The starting design is a 66-residue minibinder that lays its strands and loops against a nuclease-related domain-containing protein from Bacillaceae. All structures and outcomes described here are model predictions, untested by experiment.

Target sequence: MIVKLRYEPEELKLLRCLQGRMRLSPKDYSYFLNLEKGFSGEQQFDQLLEQSSEEWIILNDLLFDYSNTLFQIDSLLITGDCIYIFEVKNYEGDFYIDQDRWYTAPSKNEVKNPLLQLQRSESLLRRLLHELRVKTPLKALLIFINLEFHLYQAAMNLPAIFPAQLNRFIDTLKMKSQPATKNHFVLPKS

Starting design: MKDLEKEVLKEHIIEAGGTKFQIIRFYDKETGEPYFKLIIKNDDTKNALPFATRKDDKARVKIYRV

Folding the sequences together gives this model.
Amino acid sequence: MIVKLRYEPEELKLLRCLQGRMRLSPKDYSYFLNLEKGFSGEQQFDQLLEQSSEEWIILNDLLFDYSNTLFQIDSLLITGDCIYIFEVKNYEGDFYIDQDRWYTAPSKNEVKNPLLQLQRSESLLRRLLHELRVKTPLKALLIFINLEFHLYQAAMNLPAIFPAQLNRFIDTLKMKSQPATKNHFVLPKS
Amino acid sequence: MKDLEKEVLKEHIIEAGGTKFQIIRFYDKETGEPYFKLIIKNDDTKNALPFATRKDDKARVKIYRV
Repeated sequence: MIVKLRYEPEELKLLRCLQGRMRLSPKDYSYFLNLEKGFSGEQQFDQLLEQSSEEWIILNDLLFDYSNTLFQIDSLLITGDCIYIFEVKNYEGDFYIDQDRWYTAPSKNEVKNPLLQLQRSESLLRRLLHELRVKTPLKALLIFINLEFHLYQAAMNLPAIFPAQLNRFIDTLKMKSQPATKNHFVLPKS
Repeated sequence: MKDLEKEVLKEHIIEAGGTKFQIIRFYDKETGEPYFKLIIKNDDTKNALPFATRKDDKARVKIYRV
């Protein structure tokens, strides 16, 4: 169940309104398209998670205030066995990694390494969970939602779910969270 | 103030790794707005993380020991 819904960013609403009323510069139009694409990718993943189990707790767009440090988590999932945090990327086309730097393959333009933000949020959340004495395992994953995405030279231990793996990943989560009984037995009260 | 927490309309509980995670849904009787608490309970501690689901706001999460 999605408990905390994802809302469209105010900047995106503003840019969409302006785009309909005036000609944006090429730079501003590109920025608008990137924001729209990012939000669309996040919505696609939200729908995939919501369809998968009503038992789960899903919290989107959380801003934690911990020890005078702010950190944002785009998607937080609690299952019966694990806490997940996700960073969703709607990249398309070919990319490669060279010495921990990410590049577009056609142009060789460097892009911001998407793991850096996720790793920071993971580290801070682990500290918070430790303070709360929560022993539940925590996993942090990049989600590449776009079927047109390909990444060369990805290590096997990269904390990422590629587009072809999405359904298998969701199926694995469903299997782990299944109750011990599949039938409608009435259990004694504890 | 105390009226804000009197109407528990829906609960959802999940247990993972010896910790209970409980979502409790409330309605503010004055504004009609829903809000939520995430309760995190284990053998040693119980903590509440209140957050609102207001449309244009990111939920700020703070920690309160109970």

Binder I14, F21 and I23 cover a hydrophobic patch formed by target V3, I57, I78 and I83. Binder A59 and V61 pair backbone to backbone with the target strand carrying L63 and D65, while binder N42, N47 and I63 reach the helix end around target L132. Each candidate mutates the parent, meaning the best design so far.

The first candidate combines A16->S and K58->P. Binder A16 lies against target G80 and D81, and K58 hydrogen-bonds to target Q72. The predicted call is enhanced binding, so this becomes the parent. S16 adds hydrogen bonds to target T136 and the G80 backbone, while P58 rests on target D61, L62, L63 and Q72. A small hydroxyl suits those polar partners, and proline may stiffen the loop before the pairing strand, but their contributions cannot be separated.

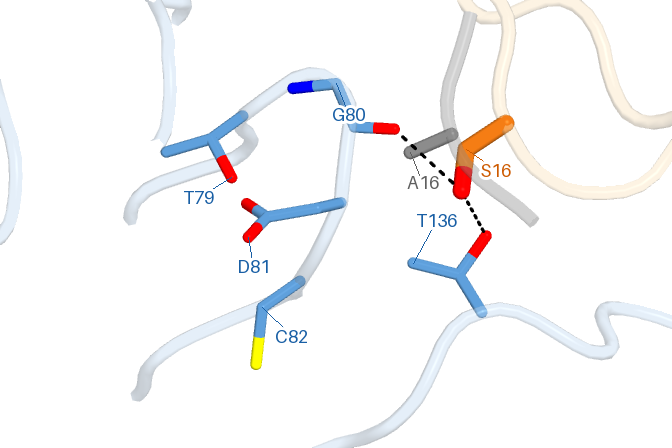
A16->S near target G80, D81 and T136, with the old side chain gray, the new one orange and target residues blue. Dashes in these pictures mark polar contacts in a single prediction; the discussion ignores those that don't recur across predictions.

Next come I23->L and F51->W. Binder I23 touches target V3 and I57, and F51 touches target V3, K4 and L59. Set against the parent, predicted binding is far inferior, and both are dropped. No reliable pose emerges. The larger indole may not fit, though either mutation could be responsible.

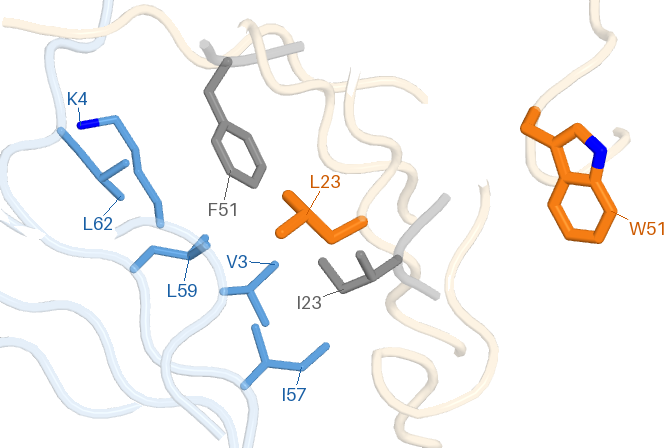
I23->L and F51->W with target V3, K4, I57 and L59.

I40->V is paired with A59->M. Binder I40 grazes target L132 and V134, while A59 touches target K4 and pairs with the backbone of D61 and L63. The candidate is a weaker predicted hit than the parent, which stays. V40 settles against target L132, but M59 keeps no stable contact. A long side chain may disturb the strand pairing there.

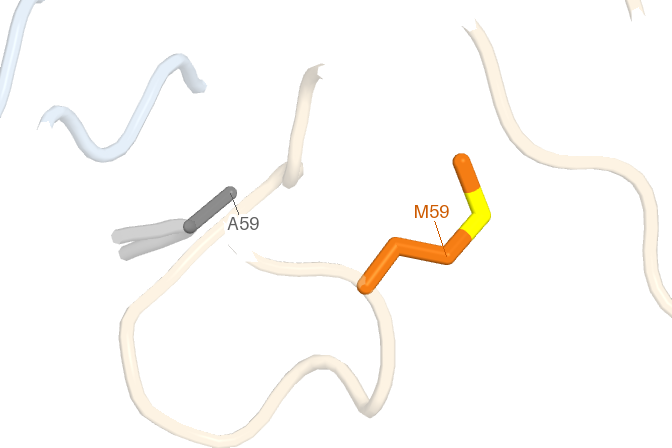
A59->M, with the parent laid onto the new pose and no target residue near enough to draw.

G17->E changes a binder loop residue that only brushes target K135. Modelled binding improves, and the mutation is carried forward. E17 lies along target K135 and T136. Glutamate supplies a side chain where there was none, and its charge may suit the nearby lysine, although no salt bridge appears.

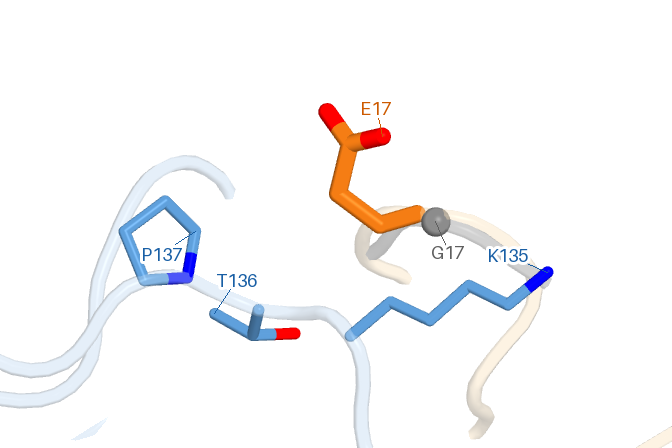
G17->E beside target K135, T136 and P137.

K10->F and I23->Y alter binder residues that touch target M1, and target V3 and I57, respectively. The binder is expected to bind far less tightly, and neither is kept. F10 reaches target V3, and Y23 hydrogen-bonds to that residue's backbone but leaves target I57 for L59. Binder F36 and F51 both lose target V3, suggesting that the new rings crowd out their neighbours.

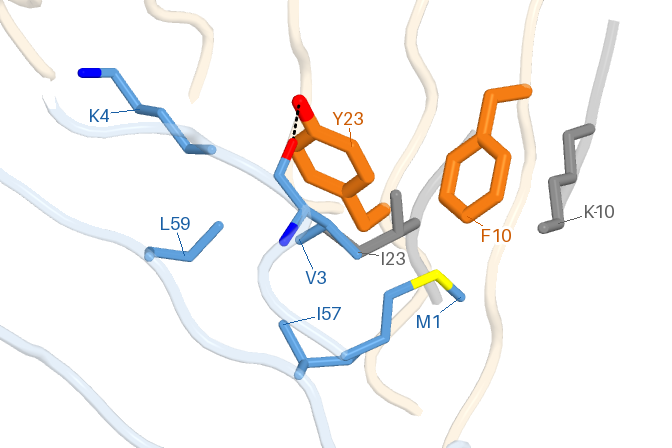
I23->Y and K10->F with target M1, V3, I57 and L59.

E17->G removes the side chain lying on target K135 and T136, and T45->S shortens one that skims target L132 and R133. Predicted affinity goes down, so the parent stands. S45 gains a hydrogen bond to the target L132 backbone, but G17 makes only glancing contact. This fits the earlier benefit of glutamate, though the serine may also contribute.

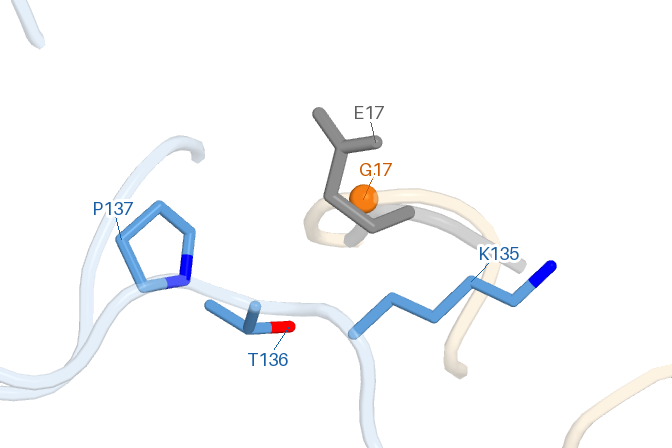
E17->G beside target K135, T136 and P137.

E15->D and L38->W change residues at the margin of contact, E15 near target G80 and L38 near target L59 and I78. The predicted call is sharply reduced binding, and both are discarded. The candidate cannot be placed with confidence. Tryptophan may overfill the space by the hydrophobic patch, or aspartate, a poor strand former, may unsettle the binder.

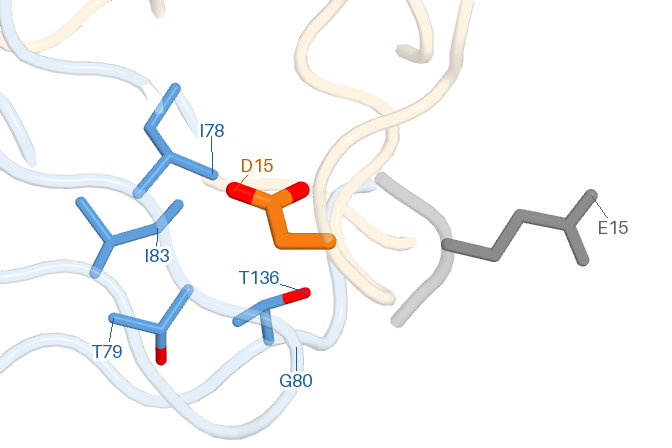
E15->D laid onto the parent's pose, near target I78, T79 and G80.

F21->H comes with R60->S. Binder F21 covers target I78, I83 and V134, and R60 forms a salt bridge with target D65. Predicted binding is far inferior to the parent's, so neither survives. Again there is no dependable pose. Putting a polar ring on a hydrophobic surface and removing a charge pair could each be costly.

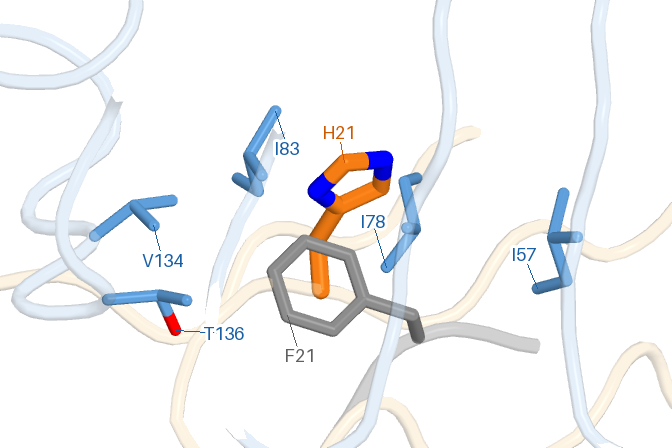
F21->H laid onto the parent's pose, near target I78, I83 and V134.

In I14->V with N47->Y, binder I14 starts against target W56, I57, I78 and T79, and N47 against target L132. This is a stronger predicted hit and becomes the parent. Both new residues keep the same partners, so the contacts do not explain the gain. Valine retains a branched, strand-friendly shape, and tyrosine may cover the leucine more fully.

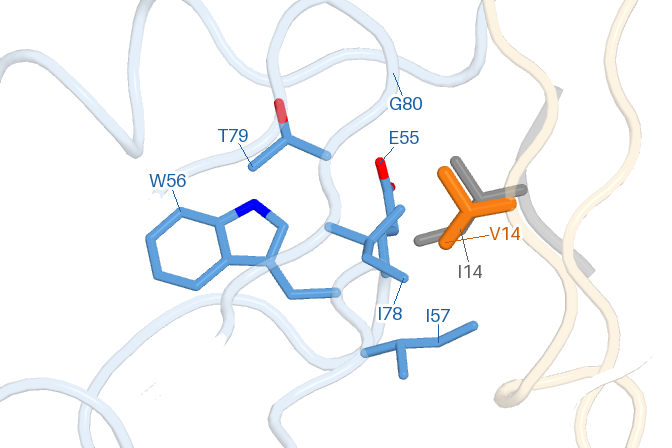
I14->V among target W56, I57, I78 and T79.

E11->S replaces a binder residue with no lasting target contact. Modelled binding persists about unchanged, and the parent is retained. S11 only grazes target M1 and E54, so this position seems to contribute little.

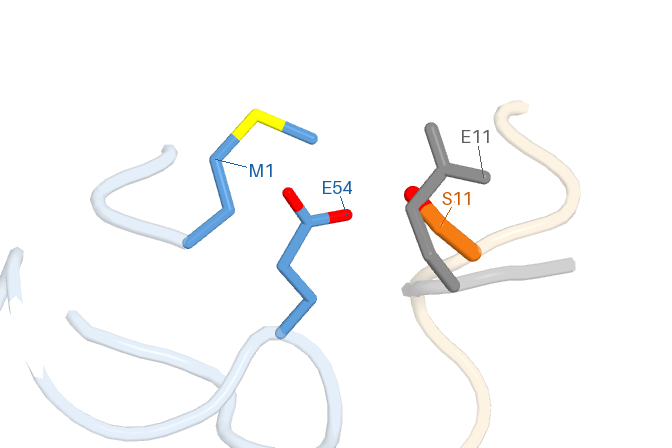
E11->S near target M1 and E54.

F21->L and I23->L put leucine at two neighbouring strand positions, one touching target I78, I83 and V134, the other target V3 and I57. The binder is expected to bind much less tightly, and the pair is dropped. L23 keeps its partners, whereas L21 holds only target I78, and binder S16 loses a hydrogen bond to target T136. Leucine at 21 is probably too small to span the patch.

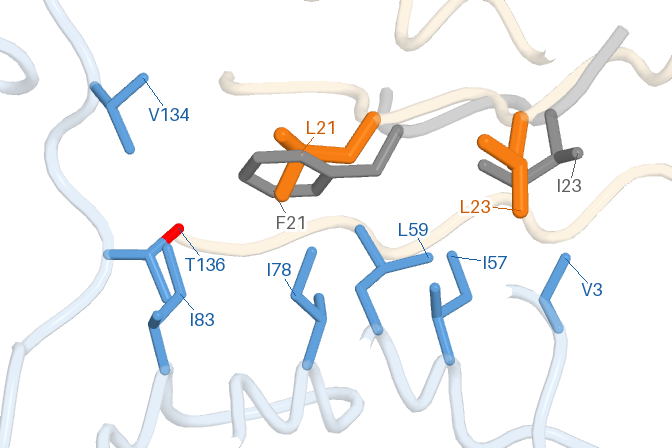
F21->L and I23->L with target V3, I57, I78, I83 and V134.

V14->A and F36->T shrink the side chains that meet target W56, I57, I78 and T79, and target V3, respectively. Predicted affinity goes down steeply, leaving the parent in place. Both new residues make only faint contact, and binder S16 loses hydrogen bonds to target G80 and T136. Stripping hydrophobic bulk appears to loosen the neighbouring loop's hold too.

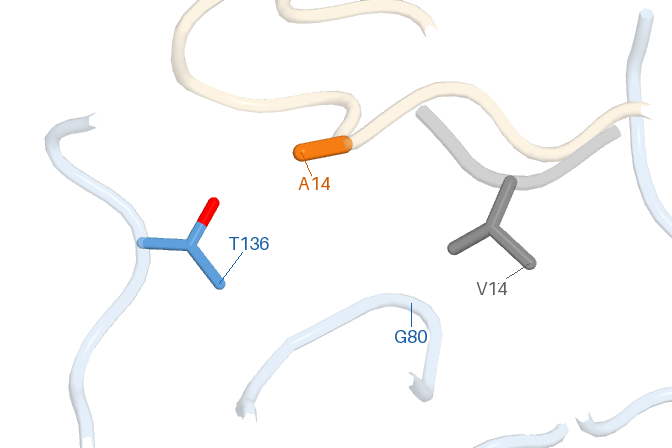
V14->A near target G80 and T136, with the parent laid onto the new pose.

I23->L is now combined with T53->A. Binder I23 sits on target V3 and I57, while T53 touches target K4 and makes a backbone hydrogen bond to Y7. The predicted call is enhanced binding, and both are carried forward. L23 meets target I2, I57 and L59, and A53 contacts the target only lightly. Binder K10, H12 and F36 also pick up target I2, suggesting that the target's N-terminal segment sits differently. The earlier losses with I23->L therefore probably reflect its partner mutations.

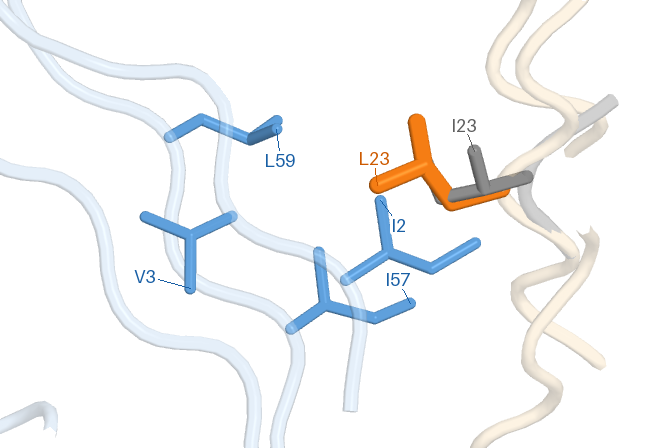
I23->L with target I2, V3, I57 and L59.

R54->Q and K55->F sit in a binder loop where R54 touches target Y7 and K55 has no consistent partner. Predicted binding is essentially indistinguishable from the parent's, and neither is adopted. Q54 still touches target Y7, and F55 finds nothing to rest on. A hydrophobic ring seems of little use without a surface to cover.

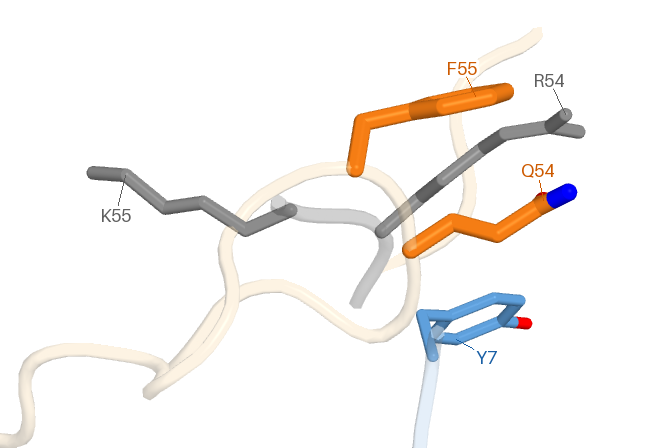
R54->Q and K55->F near target Y7.

P34->E accompanies I40->V. Binder P34 makes no regular target contact, and I40 brushes target L132 and V134. The result is a stronger predicted hit and the new parent. V40 rests on target L132, and binder Y47 gains a hydrogen bond to the target E131 backbone. E34 stays off the interface, so any benefit from it is presumably indirect, perhaps through a more regular strand. This result also points to A59->M as the likelier problem in the earlier I40->V pair.

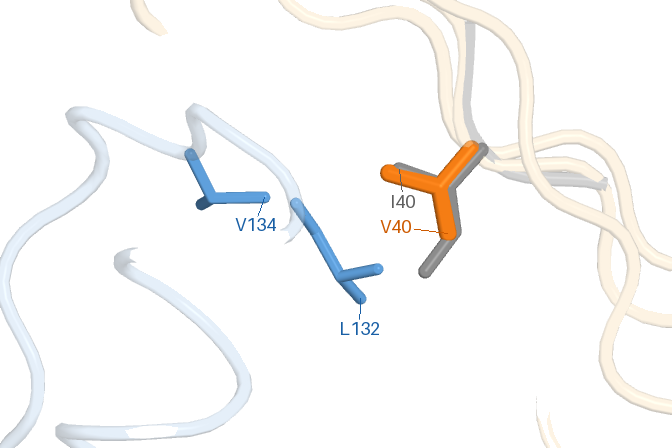
I40->V beside target L132 and V134.

V61->F comes with I63->E. Binder V61 touches target L62 and F64 and pairs with the backbone of L63 and D65, while binder I63 touches target Y66 and L128. Modelled binding deteriorates badly, and both are dropped. F61 remains in contact but loses the backbone pairing, E63 has no stable partner, and binder V40 and Y47 lose contacts at the helix end. Bulk in the paired strand and charge against a hydrophobic surface are both plausible causes.

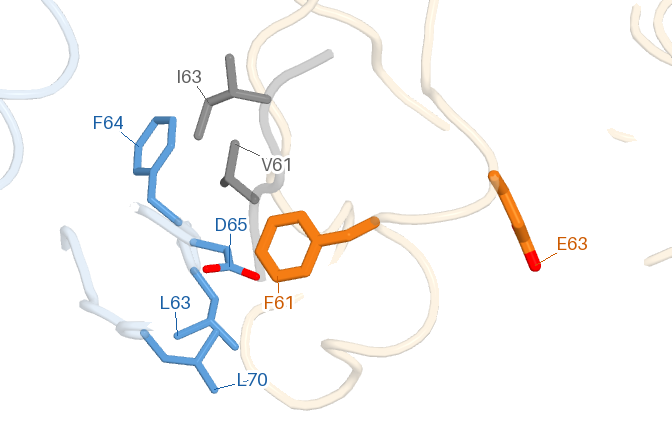
V61->F near target L63, F64, D65 and L70, with the parent laid onto the new pose.

H12->E is paired with N42->Q. Binder H12 touches target I2 and hydrogen-bonds to the E55 backbone, and N42 bonds to the backbone of target L132 and R133. The binder is expected to bind about as tightly, so the parent stays. E12 bonds to the target M1 backbone instead, while Q42 touches target R133 without the hydrogen bonds. These polar contacts appear replaceable, unless opposing effects cancel.

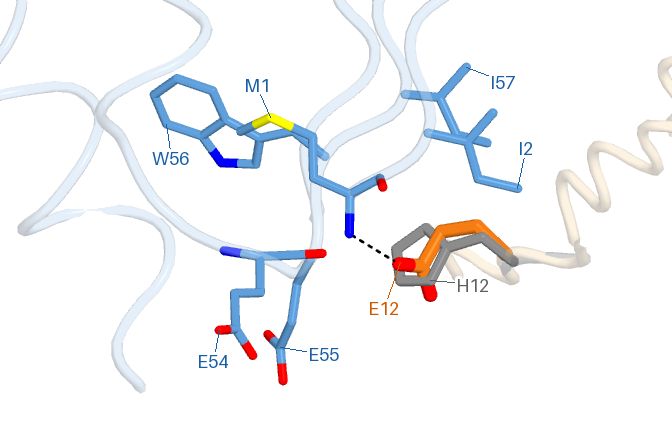
H12->E with target M1, I2, E55 and I57.

R54->Y and R60->N replace an arginine that skims target Y7 and another that forms the salt bridge with target D65. Predicted affinity goes down, and neither is kept. Y54 lies against target Y7, but N60 only grazes target L63, and binder K62 also loses target D65. The missing charge pair is the likelier cause, although neither arginine replacement at 60 is tested alone.

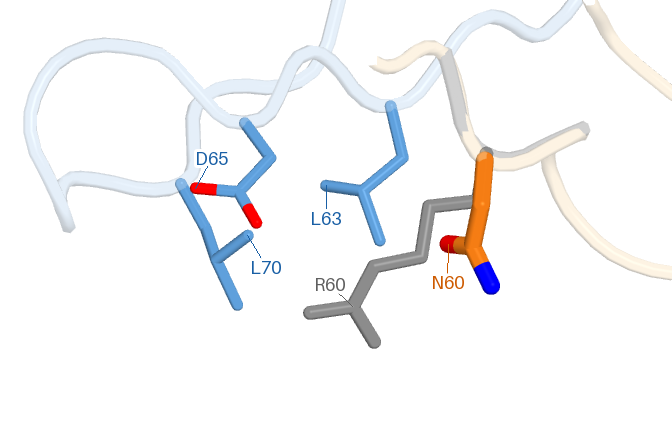
R60->N near target L63, D65 and L70.

The best design is the parent established by P34->E and I40->V, and it also carries I14->V, A16->S, G17->E, I23->L, N47->Y, T53->A and K58->P. Its predicted binding is far better than the starting design's, with a confidently modelled interface.

Final design: MKDLEKEVLKEHIVESEGTKFQLIRFYDKETGEEYFKLIVKNDDTKYALPFAARKDDPARVKIYRV

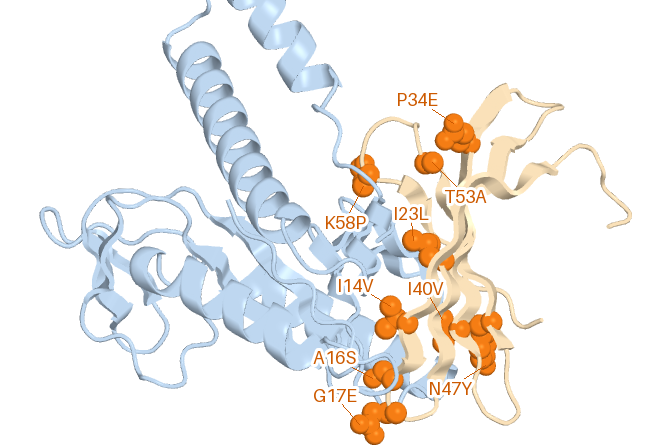
The final complex, with the target pale blue, the binder pale orange and side chains that differ from the start as orange spheres.

The predictions favor close hydrophobic coverage of target I2, I57, L59, I78 and I83, using valine at binder position 14, leucine at 23 and phenylalanine at 21, 36 and 51. Beside that patch, they favor serine at 16 to hydrogen-bond with target G80 and T136, and glutamate at 17 against target K135. Along the target strand from D61 to D65, they favor proline at binder 58, compact residues at 59 and 61 that preserve backbone pairing, and arginine at 60 for the salt bridge. The helix around target L128 and L132 suits binder V40, Y47 and I63.

Most of these preferences come from paired mutations, and only glutamate at 17 shows a predicted gain by itself. With that caveat, the predictions argue against larger aromatics at binder 23, 38, 51 or 61, a long side chain at 59, too little bulk at 14, 21 or 36, polar residues at 21 or 63, and loss of the positive charge facing target D65.